The binder covered a patch of helix, strand and loop on beta-hydroxyacyl-ACP dehydratase from a Pseudomonadota bacterium, where nonpolar side chains lay among polar and charged ones. All structures and changes in binding described here were computational predictions, not laboratory observations.

Target sequence: MRLIKTSELQDSLPHRAPMVWVDEVGETSELGGESFVTLKADGLYFSEAGLRPSSLIEFLAQGFGFQAAAHIMRSGLPPAAQKQKAFLVSVTQANFHEVGTEGSHAKPGDRLHIVINNVKHVGPITLFAGKVISPSGFVLCDANLKVFSE

Starting minibinder, 77 residues: DDDFYYNIIIANLNGKLYLFVSILGKYFEIIVDIKKETFTFELLQKDLKLSKKEIKEVNKEADKIAKKALKIYKEFN

Initially, the binder's strands lay against target residues including Met19, Arg52, Ser54 and Phe96, while its helix met target Leu88 and Phe148. Each mutant of the binder was compared with the baseline, the best design up to that point.

## Mutant 1: Ile8Pro

The Ile8Pro mutant was predicted to bind better than the starting design. In this binder loop, isoleucine had only grazed target Phe87. Proline packed against it, and binder residues 8 and 10 gained backbone hydrogen bonds to target Leu88, although the binder's helix lost contact with that leucine. The rigid ring may have shaped the backbone for strand pairing. The edit was kept.

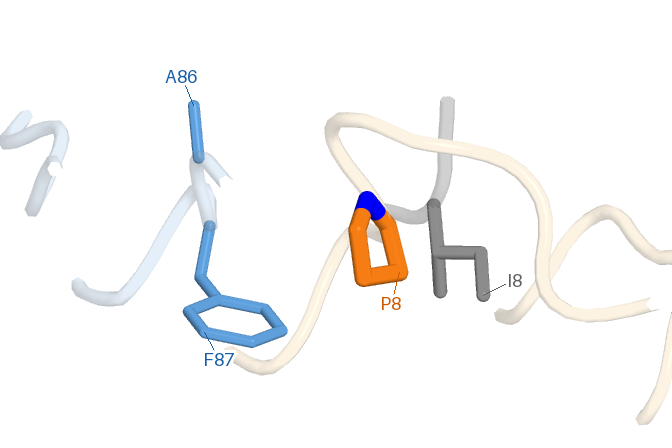
Ile8Pro near target Ala86 and Phe87, with the old side chain gray, the new one orange and target residues blue. Dashes in these pictures mark polar contacts in a single prediction; the text counts only contacts that most of the models share.

## Mutant 2: Lys46Glu and Phe76Tyr

Together, Lys46Glu and Phe76Tyr appeared unfavorable to predicted binding. Glutamate in the binder loop kept little of lysine's contact with target Phe46, while tyrosine in the helix still met target Val89 and Phe148. Binder Asn7 and Pro8 each lost a hydrogen bond. The edits' effects could not be separated, and both were dropped.

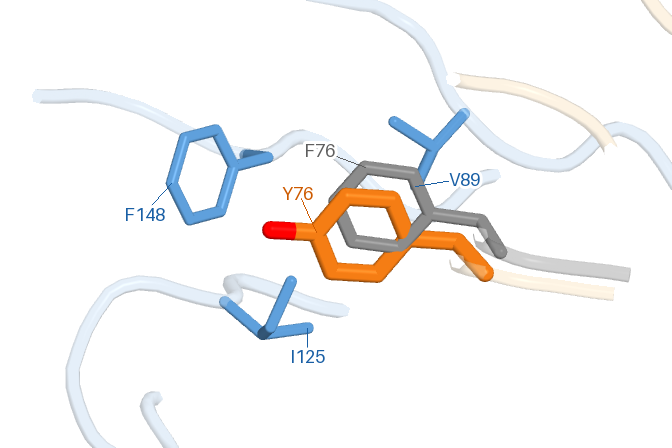
Phe76Tyr with target Val89, Ile125 and Phe148.

## Mutant 3: Phe4Ile

Computed binding after Phe4Ile was on par with the baseline. The loop phenylalanine had merely brushed target Phe87, and isoleucine found no lasting partner, suggesting that little was at stake. The edit was not kept.

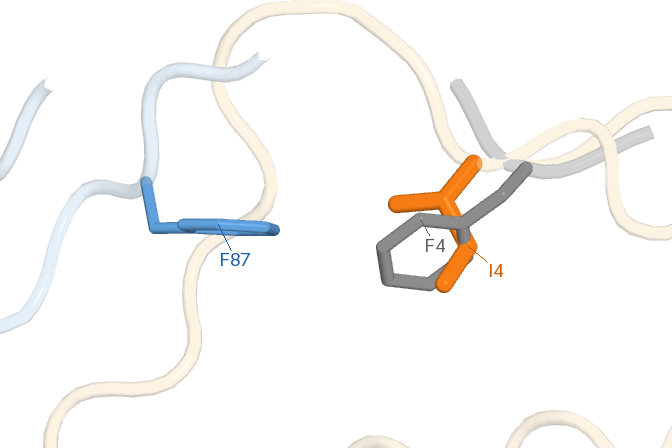
Phe4Ile with target Phe87.

## Mutant 4: Glu29Asp

With Glu29Asp, the modelled interface bound worse. Glutamate on the binder's third strand had formed a salt bridge with target Arg52 and a hydrogen bond to target Ser54. Aspartate kept only the hydrogen bond: it carried the same charge but, one carbon shorter, probably could not reach the arginine. Glutamate stayed.

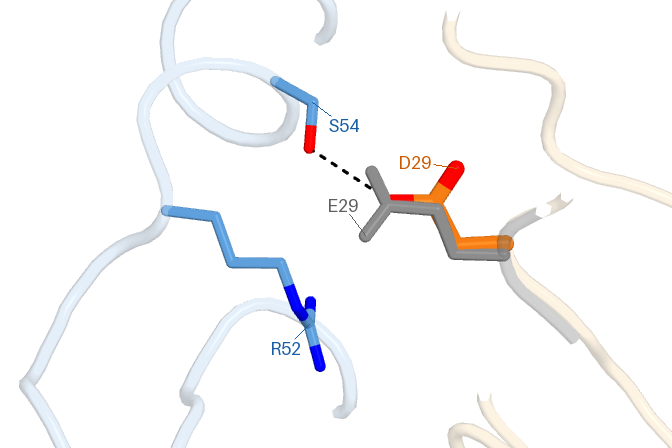
Glu29Asp with target Arg52 and Ser54.

## Mutant 5: Ile9Met

Ile9Met seemed inconsequential for predicted binding. Isoleucine on the binder's first strand had rested against target Ser54, Ile57, Glu58 and Leu88, whereas methionine only skimmed the last two. The contacts did not explain why this loss was tolerated. The baseline stood.

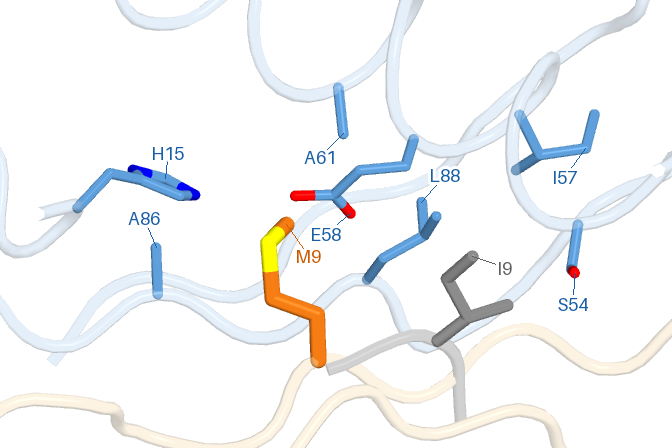
Ile9Met among target residues including Ser54, Ile57, Glu58 and Leu88.

## Mutant 6: Tyr27Leu

After Tyr27Leu, expected binding fell below that of the baseline. Tyrosine on the third strand had spanned target Pro18, Met19 and Leu44, but leucine reached only the first two. The broad ring probably covered these nonpolar loop residues better, and it was retained.

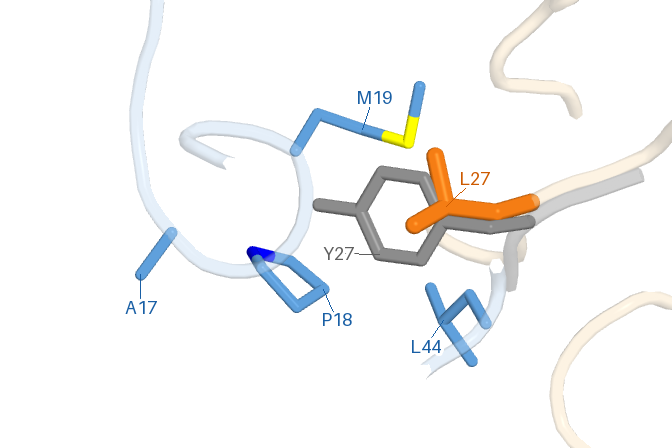
Tyr27Leu with target Ala17, Pro18, Met19 and Leu44.

## Mutant 7: Ile10Gln

The Ile10Gln mutant was computed to bind much like the baseline. On the first strand, glutamate packed against target Leu88 but gave up isoleucine's backbone hydrogen bond to it and its contact with target Phe87. A new hydrogen bond from binder Asn7 to target Glu58 may have helped compensate. The edit was not adopted.

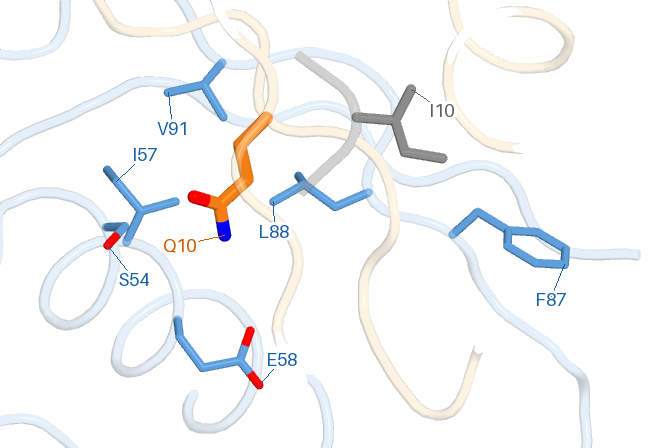
Ile10Gln among target residues including Glu58, Phe87 and Leu88.

## Mutant 8: Phe4Met

Placed in the baseline, Phe4Met appeared neutral for modelled binding. The faint contact with target Phe87 disappeared, as it had with isoleucine, again suggesting that this loop side chain contributed little. Phenylalanine remained.

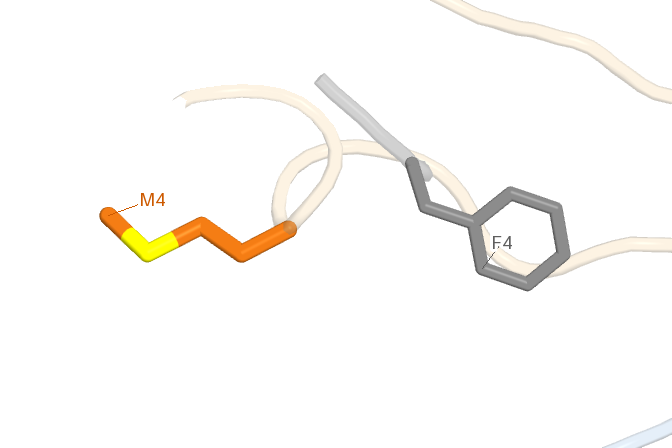
Phe4Met, with the old binder overlaid on the new pose and no target residue near enough to draw.

## Mutant 9: Phe20Met

Predicted binding after Phe20Met was weaker than the baseline's. On the second strand, methionine preserved packing against target Met19, Trp21 and Ser54 but lost Glu58. A flexible chain probably filled this site less well than an aromatic ring. The edit was discarded.

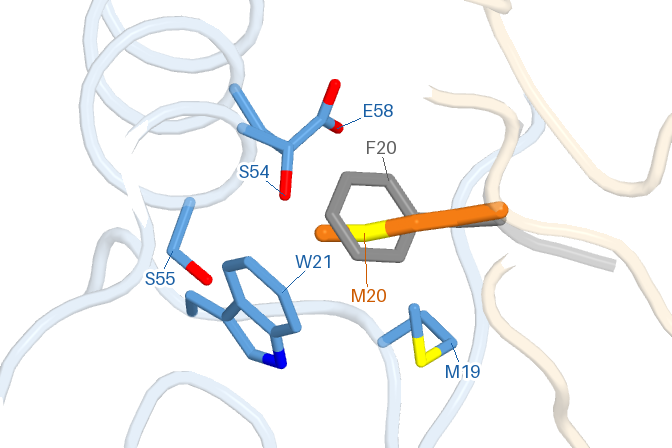
Phe20Met with target Met19, Trp21, Ser54, Ser55 and Glu58.

## Mutant 10: Ala11Ile and Phe20Tyr

With Ala11Ile and Phe20Tyr, the interface was predicted to bind better. The binder shifted, and position 11 on its first strand exchanged target Val89, Ser90 and Val91 for the helical Ile57 and Glu58. Binder Tyr20 lost target Glu58 but kept the ring's other contacts and added hydrogen bonds to target Ser54 and Ser55, including the latter's backbone.

A hydroxyl plausibly suited these serines, and isoleucine offered more nonpolar surface, but neither edit was tested alone. Both entered the baseline.

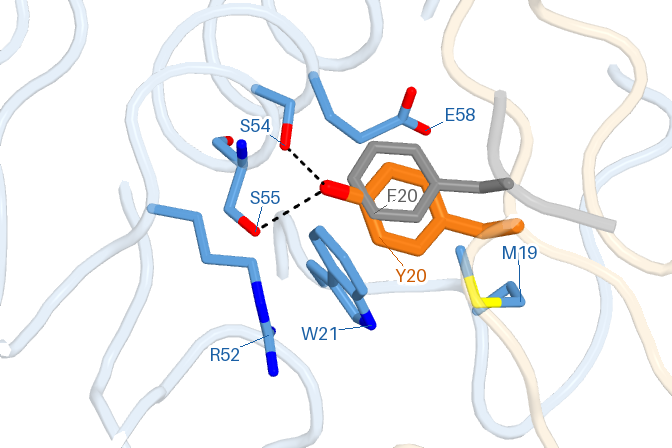
Phe20Tyr among target residues including Met19, Trp21, Ser54 and Ser55.

## Mutant 11: Ile11Arg

Ile11Arg appeared strongly unfavorable to computed binding. Arginine still touched target Ile57 and replaced packing against target Glu58 with a salt bridge. However, the binder moved, and its Asn7 lost hydrogen bonds to target His15 and Glu58. Accommodating the long, charged chain may have cost more than the bridge returned. Isoleucine stayed.

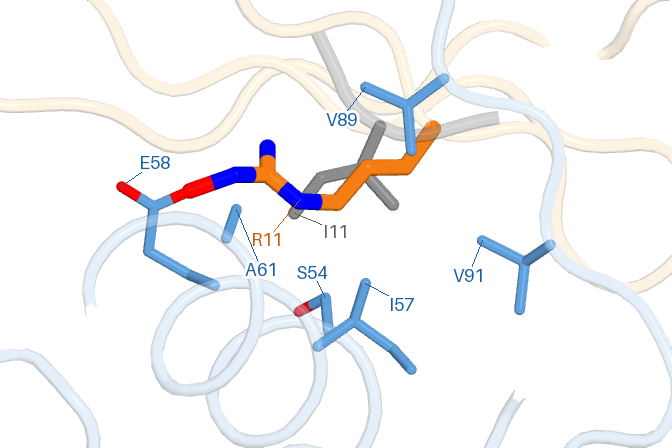
Ile11Arg among target residues including Ile57 and Glu58.

## Mutant 12: Lys46Met

After Lys46Met, modelled binding roughly matched the baseline. This loop position traded a glancing contact with target Phe46 for packing against target Ser47, suggesting that its positive charge was dispensable. The edit was not carried forward.

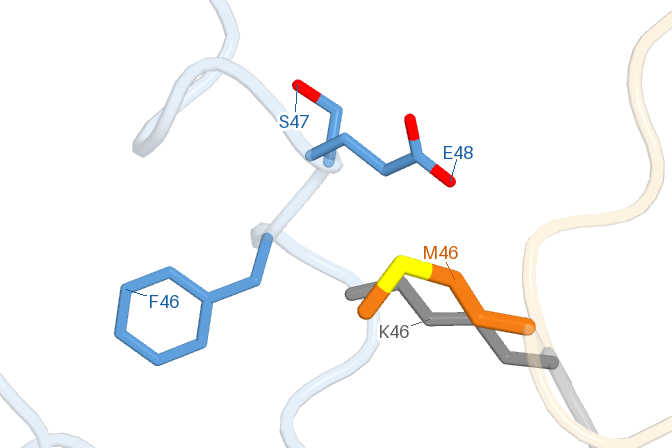
Lys46Met with target Phe46, Ser47 and Glu48.

## Mutant 13: Ile9Phe

The Ile9Phe mutant was predicted to bind more strongly. In the shifted pose, isoleucine had contacted target His15, Glu58, Ala61 and Val89. Phenylalanine held these and also reached Gln62 and Phe87, probably filling the space between the target's helix and strand more completely. Binder Tyr5 gained contact with target Arg16. This mutant became the baseline.

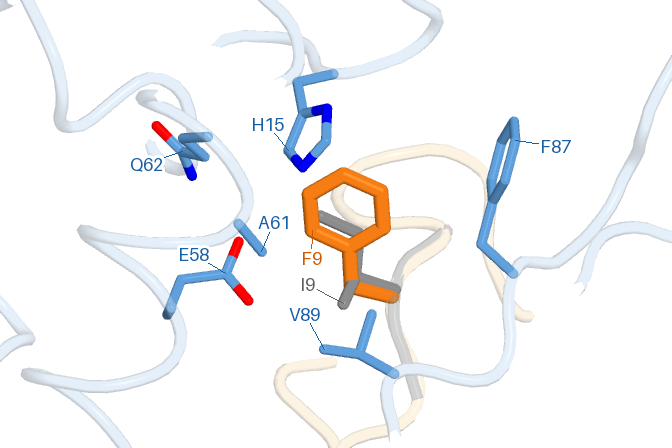
Ile9Phe with target His15, Glu58, Ala61, Gln62, Phe87 and Val89.

## Mutant 14: Phe9Trp and Ile10Tyr

Combining Phe9Trp and Ile10Tyr seemed highly detrimental to predicted binding. Tryptophan lost target Glu58 and Gln62, tyrosine packed against target Ala86 instead of Leu88, and binder Tyr6 let go of target Arg16 and Ala17. The added bulk may have displaced the preceding binder loop. Neither edit was kept.

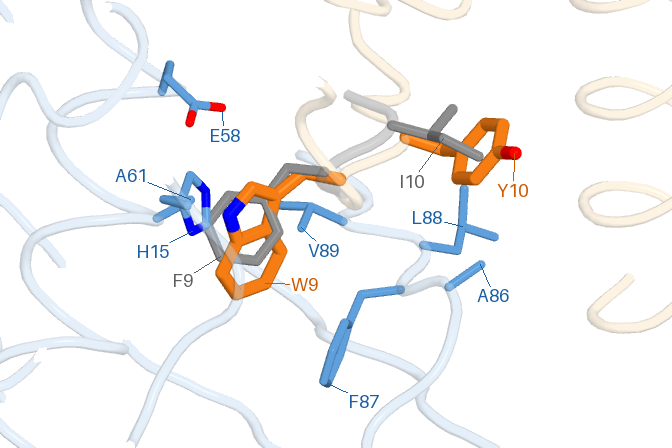
Phe9Trp and Ile10Tyr among target residues including Glu58, Ala86 and Leu88.

## Mutant 15: Ile10Tyr

Computed binding after Ile10Tyr alone was worse than the baseline's. Tyrosine preserved the backbone hydrogen bonds to target Phe87 and Val89 and the packing against Leu88, and added Ala86. Yet binder Tyr5 and Tyr6 lost target Arg16, which may have outweighed that gain. The drop was smaller than in the preceding mutant, suggesting that tryptophan had added to the harm there. The baseline was unchanged.

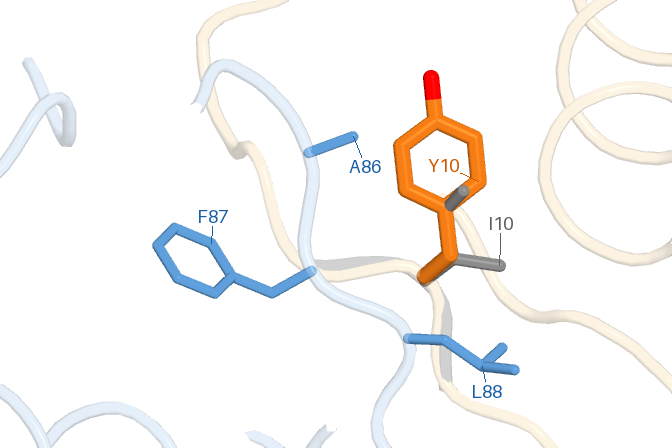
Ile10Tyr with target Ala86, Phe87 and Leu88.

## Mutant 16: Ile10Met

With Ile10Met, the modelled interface bound less well. Backbone pairing survived, but packing against target Leu88 vanished, as did binder Asn12's hydrogen bond to target Ser90. Isoleucine, whose branched side chain favors strands, may have suited this pose better than methionine or tyrosine, although glutamine had been tolerated in the earlier pose. The edit was dropped.

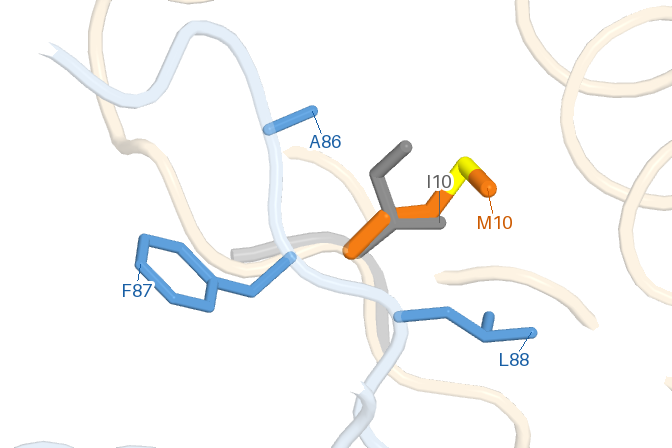
Ile10Met with target Ala86, Phe87 and Leu88.

## What the predictions favored

The best design was mutant 13, carrying Ile8Pro, Ile9Phe, Ala11Ile and Phe20Tyr. It was predicted to bind far better than the start, with a confidently modelled interface.

Final sequence: DDDFYYNPFIINLNGKLYLYVSILGKYFEIIVDIKKETFTFELLQKDLKLSKKEIKEVNKEADKIAKKALKIYKEFN

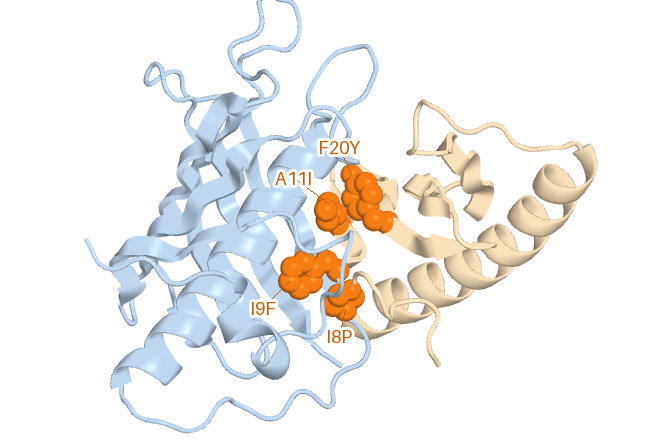
The final complex, with the target pale blue, the binder pale orange and side chains changed from the start as orange spheres.

The predictions favored a binder strand paired with the target's Phe87 to Val91 segment, preceded by proline at binder position 8. Along it, they preferred phenylalanine at 9 between the target's helix and strand, and isoleucine at 10 against target Leu88. Isoleucine at 11 and tyrosine at 20 were favored as a pair, supplying packing against the target's helix and hydrogen bonds to its serines. Binder position 27 did better with an aromatic ring, and 29 with an acid long enough to reach target Arg52.

Single edits at binder positions 4 and 46 made little predicted difference. The changes to avoid were arginine at 11, tyrosine or methionine at 10 in the final pose, probably tryptophan at 9, removal of the rings at 20 or 27, and a shorter acid at 29.